# Mutations in a minibinder directed at LptE

The target was the bacterial LPS-assembly lipoprotein LptE.

Target sequence: MQRGFSMGTTLTRWLTILLTGLLLQACGFQMRGTAIPPELMTMKVVGDNKSDFYRLVTTRLKAAGVQLADKEGIPVLTLSGVGSTSQVASVDSIGQAREYVLGYNTQFTVSMPGKPTQVFPIAFNRSFLNKPDAALASSREQEQLGKEMQEQAANLVIRQLSQVKF

Starting minibinder sequence: SKFPSAREMYEITREYFRKRGYKEPPKGASEYPSDPPGPSPEDLDLYVEFLQSPEFLAAYERKRQQ

Predicted starting complex, target first:
């Protein structure tokens, strides 16, 4: 019985498919549209290094290939403190709050030797409906929303670096 | 504060995206695995475009000059 090659050929095909599939999965880690300018691939980051926002931004910079250094004569990214607010966005027919908005306001600056400092404000908001029957669950939902907004702000910092003028 | 209020920004944001056919402003997505799930990465690019828009920058510059 000379049929051992049939089993070996089938195994080789499945290993080839698996290996090809594994290689295709590796292509999914590159951030689309995150083109850090070459001039910013080495920079100093200044800010509250104990804050979650600072950590989220610096982690994303490193993932994008930026080398963080503490030396003179390189671009400086300065992260400001974060302002958050809660305001009534709409009211019902009797003047009661119907919709709330959470605002997230910050800015960052980019300073380069011999150039004016550039300021990039970041402001965005999330609205939600007033849900009086869900009061106990709402504090956990607001905590989750706050985390999502910090991550969005960090993503916006990275994406806006393509707007820096040299 | 030198930033527009959350209400002012909400109204500007909503009107900007409403004129462009969106019912709600996009949240912005992340491509990082640790981020919460959200809209597409294109929505993040739309938000960056808003932050560079005359509508947003006019509100920001008015507050900065006060």
């Amino acid at each position: 019985m000379q049929r051992g090659f049939s089993m070996g050929t089938t195994l080789t095909r499945w290993l080839t498919i698996l290996l090809t599939g594994l290689l295709l999965q590796a292509c999914g880690f590159q951030m689309r549209g995150t083109a850090i300018p070459p001039e910013l691939m080495t920079m100093k980051v200044v800010g509250d290094n104990k804050s979650d926002f600072y950590r989220l931004v610096t982690t994303r910079l490193k993932a994008a290939g930026v080398q963080l250094a503490d030396k003179e004569g390189i671009p400086v990214l300065t992260l400001s403190g974060v302002g958050s607010t809660s305001q009534v966005a709409s009211v019902d027919s009797i003047g009661q709050a119907r919709e709330y908005v959470l605002g997230y306001n910050t800015q960052f600056t980019v300073s380069m030797p011999g150039k004016p400092t550039q300021v990039f404000p970041i402001a965005f908001n999330r609205s939600f409906l007033n849900k009086p029957d869900a009061a106990l669950a709402s504090s956990r939902e607001q905590e989750q929303l706050g985390k999502e907004m910090q991550e969005q702000a960090a993503n916006l910092v990275i994406r806006q670096l393509s707007q820096v003028k040299f | 504060s030198k930033f527009p209020s959350a209400r002012e920004m909400y109204e500007i944001t909503r009107e900007y995206f409403r004129k462009r056919g969106y019912k709600e402003p996009p949240k912005g997505a992340s491509e990082y695995p640790s981020d919460p799930p959200g809209p597409s990465p294109e929505d993040l690019d739309l938000y960056v475009e808003f932050l560079q828009s005359p509508e947003f920058l006019a509100a920001y510059e008015r507050k900065r000059q006060q």

All structures were computed, and each effect came from comparing predicted interfaces rather than from measurement.

## Round 1: p.Phe3His

The binder mutation p.Phe3His came out behind the starting design in the prediction. Phe3, in the binder's N-terminal loop, had rested against target Asn105, whereas the variant could not be placed reliably. The smaller, more polar histidine ring may have covered this target strand less well.

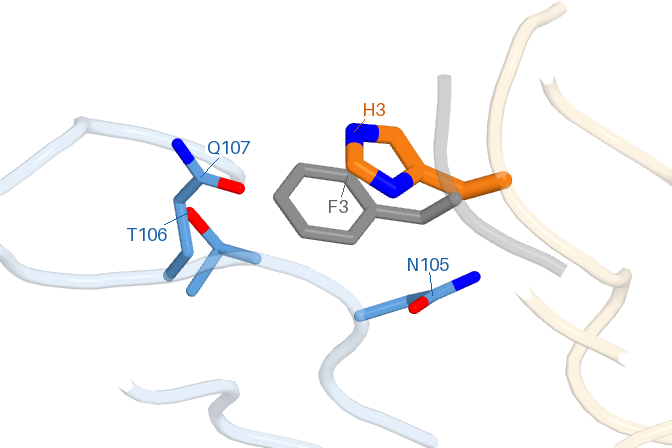
The p.Phe3His site, with the old side chain in gray, the new one in orange and target Asn105, Thr106 and Gln107 in blue. Only one of the repeated predictions is pictured each time, with dashes for its possible hydrogen bonds; the text counts only contacts that most of the models share.

## Round 2: p.Leu51Lys

With p.Leu51Lys, predicted affinity fell sharply from that of the starting design. Leu51, in binder helix 2, had lain against target Leu156 and Gln160. No dependable binding mode emerged with lysine, plausibly because a charge is costly to bury beside a leucine.

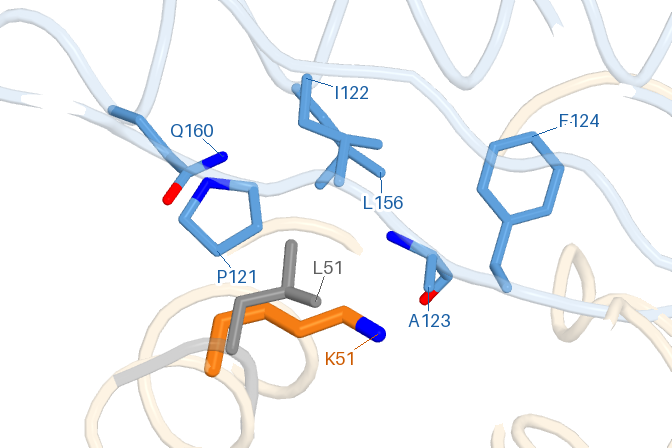
The p.Leu51Lys variant overlaid on the earlier pose, with target Ile122, Leu156 and Gln160.

## Round 3: p.Asp45Met

The calculation strongly disfavored p.Asp45Met. Asp45, in binder helix 2, had formed a salt bridge with target Arg159, and the variant's placement was uncertain. Methionine presumably gave up that charge pairing without supplying enough packing in return.

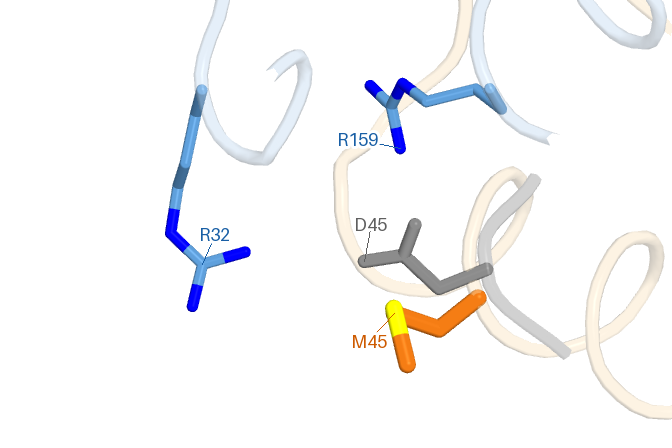
The p.Asp45Met variant overlaid on the earlier pose, with target Arg32 and Arg159.

## Round 4: p.Phe3Leu and p.Tyr32Phe

Together, p.Phe3Leu and p.Tyr32Phe gave a predicted loss. These binder loop residues had contacted target Asn105 and Arg60, respectively. One mutation removed an aromatic ring and the other a hydroxyl, but no reliable complex was obtained and their effects could not be separated.

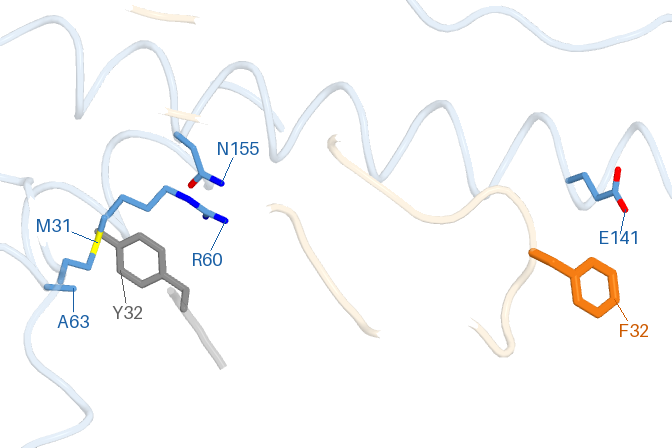
The p.Tyr32Phe site superimposed on the earlier pose, with target Met31, Arg60 and Glu141.

## Round 5: p.Glu24Lys and p.Asp45Ile

The variant carrying p.Glu24Lys and p.Asp45Ile was predicted to bind much more weakly, so the starting sequence remained the working design. Binder loop residue Glu24 had made no consistent target contact, while isoleucine could not reproduce the salt bridge from binder Asp45 to target Arg159. That loss was a plausible cause, although the model was uncertain and the charge reversal may also have mattered.

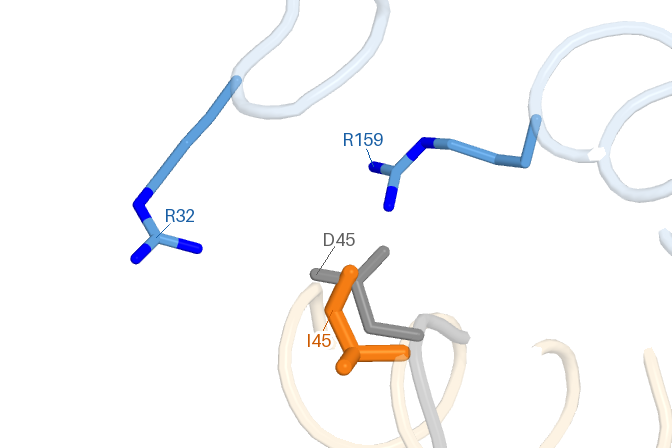
The p.Asp45Ile site superimposed on the earlier pose, with target Arg32 and Arg159.

## Round 6: p.Ser30Gly and p.Tyr47Glu

The pair p.Ser30Gly and p.Tyr47Glu came out ahead in the prediction and entered the working design. Binder loop residue Ser30 had hydrogen-bonded to target Asn155, whereas glycine only grazed target Asn125 and Arg126. In binder helix 2, Tyr47 had contacted target Phe124 and Leu156, and glutamate kept only the latter contact.

The binder also shifted, bringing its Phe3 against target Pro121 and Ala123 and breaking the hydrogen bond between its Gln52 and target Gln160. A more flexible loop and a smaller side chain may have let it settle better, but neither mutation was tested alone.

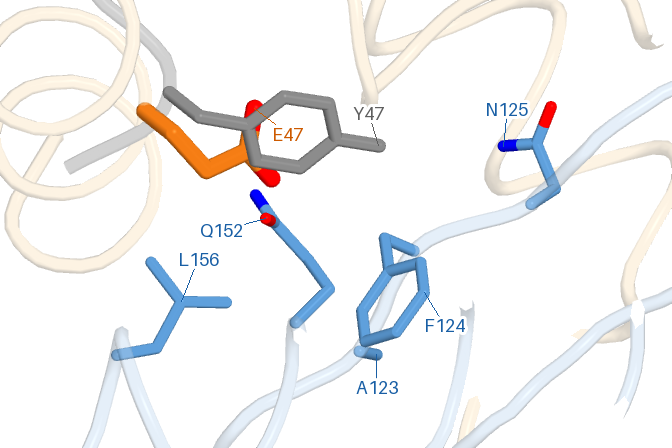
The p.Tyr47Glu site with target Phe124, Gln152 and Leu156.

## Round 7: p.Arg7Asn and p.Leu51Trp

Combining p.Arg7Asn with p.Leu51Trp produced a large predicted loss against the new working design. Arg7, in binder helix 1, had made a backbone hydrogen bond to target Gln87, and binder Leu51 had nestled against target Ile122 and Leu156. The variant found no well-defined position. Tryptophan may have been too bulky for this nonpolar patch, though its effect was not isolated.

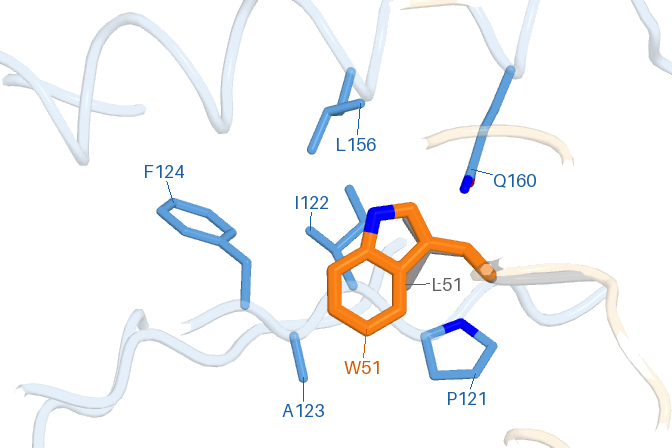
The p.Leu51Trp site with target Ile122, Phe124 and Leu156.

## Round 8: p.Ser5Leu

With p.Ser5Leu, predicted affinity decreased. Binder loop residue Ser5 had lacked a regular partner, and leucine merely brushed target Gln87, while binder Phe3 lost contact with target Pro121. The added nonpolar bulk seemed to gain little and to disturb neighboring packing.

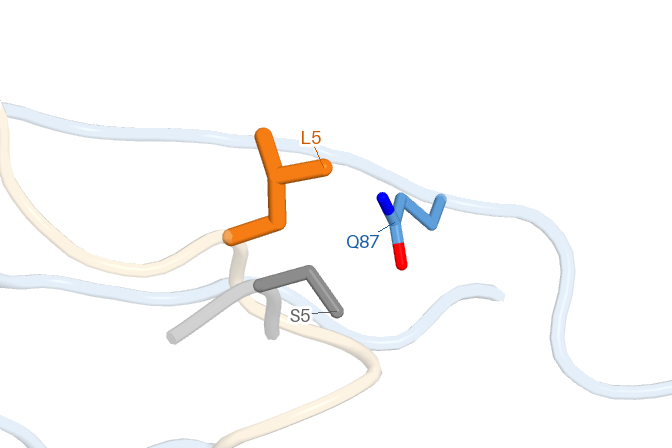
The p.Ser5Leu site with target Gln87.

## Round 9: p.Pro33Tyr and p.Pro41Asp

The mutations p.Pro33Tyr and p.Pro41Asp were jointly favored by the calculation and carried forward. Binder loop residue Pro33 had made no persistent contact, and tyrosine lightly touched target Ser127 and Leu145. In binder helix 2, Pro41 had leaned on target Arg32, whereas aspartate lay against target Arg159.

Binder Arg7 also gained a hydrogen bond to the backbone of target Val88, while binder Leu44 lost contact with target Leu156. An acidic side chain beside arginine may have helped, but the gain could be assigned only to the pair.

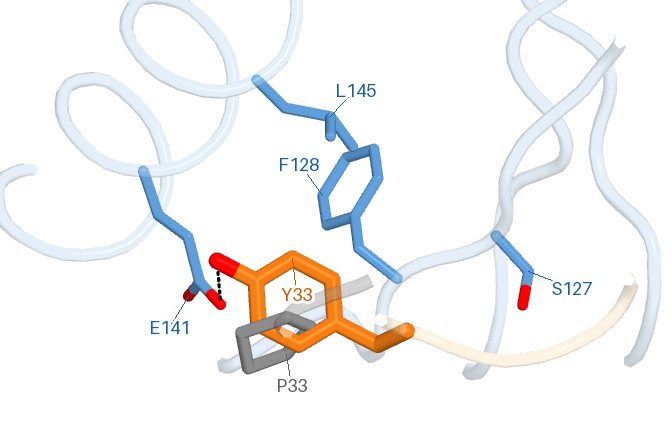
The p.Pro33Tyr site with target Ser127, Phe128 and Leu145.

## Round 10: p.Asp45Trp

The p.Asp45Trp variant was predicted to bind more tightly and became the working design. Binder Asp45 had formed a salt bridge with target Arg159 and a hydrogen bond with target Gln163. Tryptophan instead spread across both residues and reached target Arg32 and Gly33. Its broad ring, a good partner for arginine, may have repaid the lost charge as methionine and isoleucine apparently had not, although those were tested in the starting background.

Elsewhere, binder Gly28 and Tyr32 gained backbone hydrogen bonds to target Gln152 and Ser127, respectively. Binder Arg7 lost its bonds to target Gln87 and Val88, and binder Tyr10 no longer rested on target Asn125.

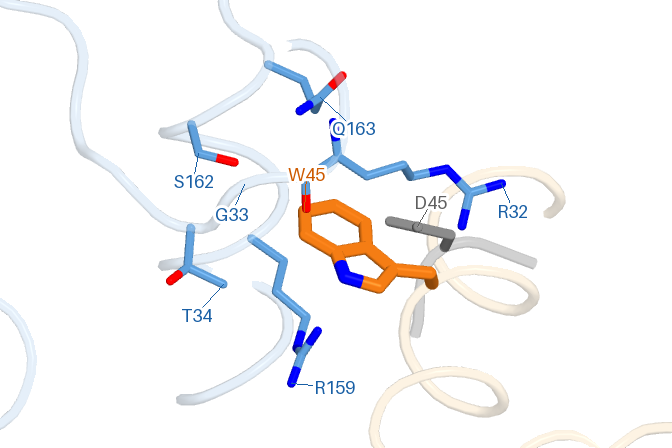
The p.Asp45Trp site with target Arg32, Gly33, Arg159 and Gln163.

## Round 11: p.Gly30Thr and p.Asp41Trp

Introducing p.Gly30Thr and p.Asp41Trp put the variant far behind in the prediction. Binder Gly30 had only skimmed target Asn125, while binder Asp41 by then formed a salt bridge with target Arg159. No trustworthy complex resulted. Loss of the charge pair, restriction of the loop by threonine, or both could have been responsible.

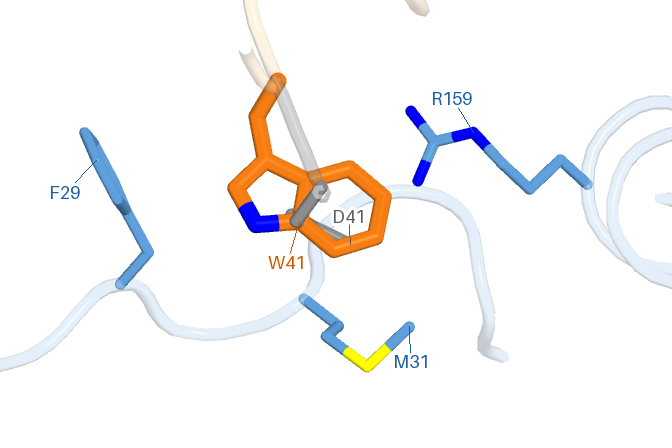
The p.Asp41Trp site with target Phe29, Met31 and Arg159.

## Round 12: p.Tyr33Ala and p.Val48Gln

With p.Tyr33Ala and p.Val48Gln, predicted affinity decreased greatly. Binder residue 33 exchanged a glancing contact with target Ser127 for packing against target Gln144 and a backbone hydrogen bond to target Glu148. In binder helix 2, Val48 had sat against target Arg159 and Gln160. Glutamine still touched that arginine and hydrogen-bonded to its backbone and to target Ser162.

The binder moved, gaining helix 1 contacts with target Gln87, Val101 and Asn125, but losing the backbone bonds from its Gly28 and Tyr32 and the contact between its Trp45 and target Arg32. The new interactions apparently did not make up for those displaced.

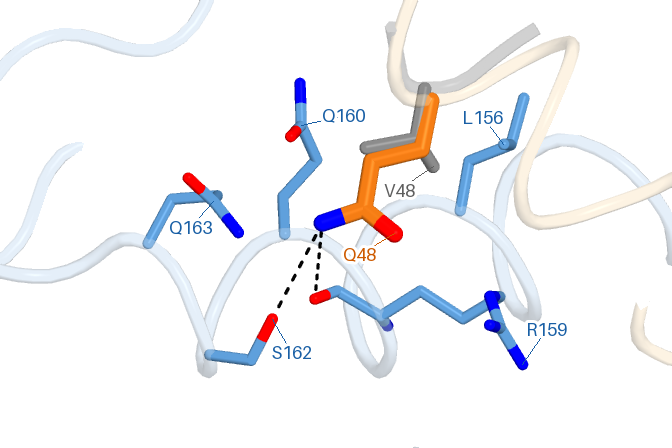
The p.Val48Gln site with target Arg159, Gln160 and Ser162.

## Round 13: p.Leu51Ile

The mutation p.Leu51Ile was heavily disfavored by the calculation. Binder Leu51 had fitted against target Ile122 and Leu156, but its isomer yielded no convincing arrangement. Since isoleucine is similarly nonpolar but branches nearer the backbone, shape probably mattered here as well as hydrophobicity.

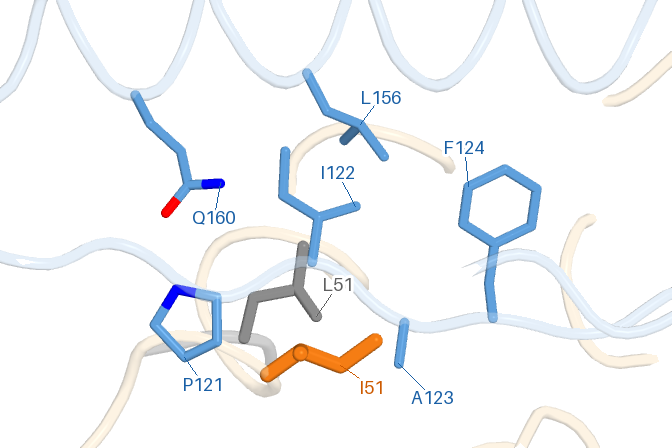
The p.Leu51Ile variant overlaid on the earlier pose, with target Ile122, Phe124 and Leu156.

## Round 14: p.Met9Arg and p.Asp41Leu

Pairing p.Met9Arg with p.Asp41Leu caused a large predicted loss. Met9, in binder helix 1, had covered target Ala123, and binder Asp41 had paired with target Arg159. The variant's orientation was unresolved. Either a new charge over a nonpolar contact or removal of the salt bridge might have explained the result.

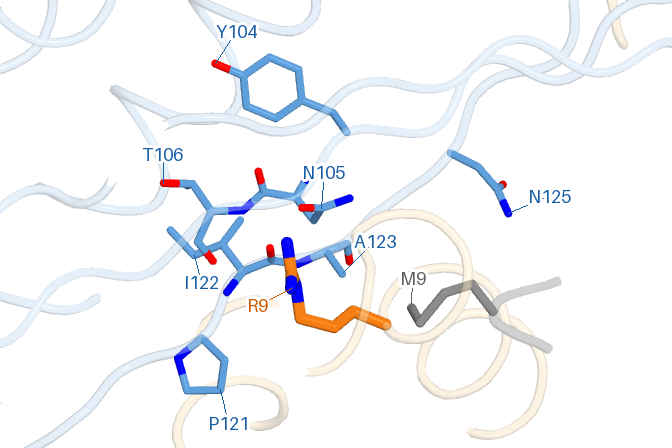
The p.Met9Arg site superimposed on the earlier pose, with target Asn105, Ala123 and Asn125.

## Round 15: p.Lys2Gln and p.Ala6Leu

The variant with p.Lys2Gln and p.Ala6Leu was predicted to bind far more weakly. Binder loop residue Lys2 had made marginal contact with target Gln107, as had Ala6, in binder helix 1, with target Gln87, Val101 and Asn125. These light contacts did not explain the loss, and the variant could not be positioned with certainty.

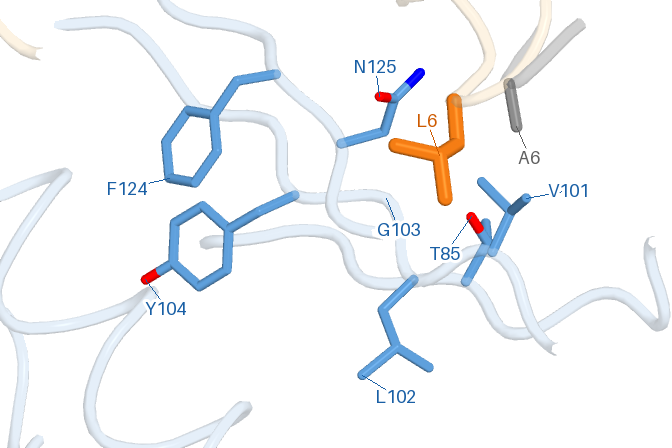
The p.Ala6Leu site superimposed on the earlier pose, with target Val101, Gly103 and Asn125.

## Round 16: p.Phe56Glu

The p.Phe56Glu variant came out far behind the working design in the prediction. Phe56, in binder helix 3, had lain over target Pro121 and Ala123. Glutamate gave no reliable binding mode, probably because this nonpolar surface offered a carboxylate no partner.

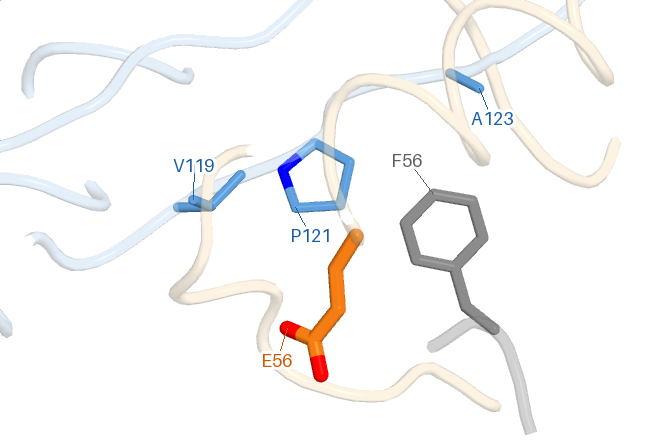
The p.Phe56Glu variant overlaid on the earlier pose, with target Val119, Pro121 and Ala123.

## Retained mutations and target preferences

The best design in the series was that of round 10, which carried p.Ser30Gly, p.Pro33Tyr, p.Pro41Asp, p.Asp45Trp and p.Tyr47Glu. It came out far ahead of the start in the prediction, with a confidently modelled interface.

Final sequence: SKFPSAREMYEITREYFRKRGYKEPPKGAGEYYSDPPGPSDEDLWLEVEFLQSPEFLAAYERKRQQ

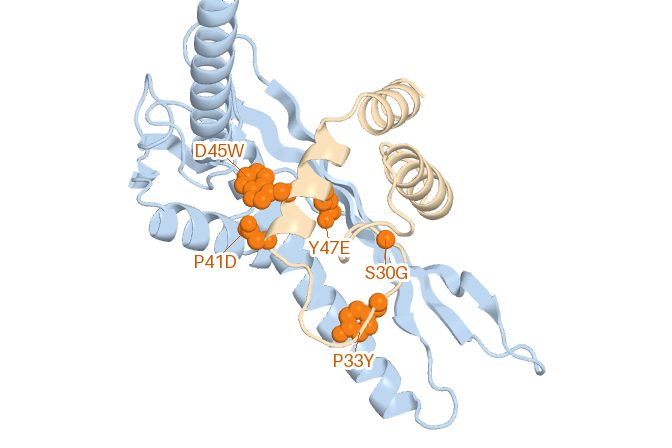
The final complex, with the target in pale blue, the binder in pale orange and side chains differing from the start as orange spheres.

The predictions favored nonpolar coverage of the target strand around Pro121 and Ala123, supplied by binder Phe3, Met9, Phe56, Leu57 and Tyr60. Against target Ile122 and Leu156, they preferred leucine at binder position 51 to every alternative tried.

Around target Arg159 and Arg32, they favored broad packing flanked by acidic groups. Binder Trp45, the only retained mutation tested alone, provided that packing alongside Leu44 and Val48, while binder Asp41 and Glu49 paired with the two arginines, respectively. The favored design also had glycine at binder position 30, hydrogen bonds from binder Glu47 and the Gly28 backbone to target Gln152, and a backbone bond from binder Tyr32 to target Ser127.

The calculations disfavored lysine or isoleucine at binder position 51, glutamate at 56, histidine at 3, leucine at 5 and methionine at 45. Less directly, paired mutations argued against removing the acid at binder position 41 or placing charged or polar side chains at 9 and 48.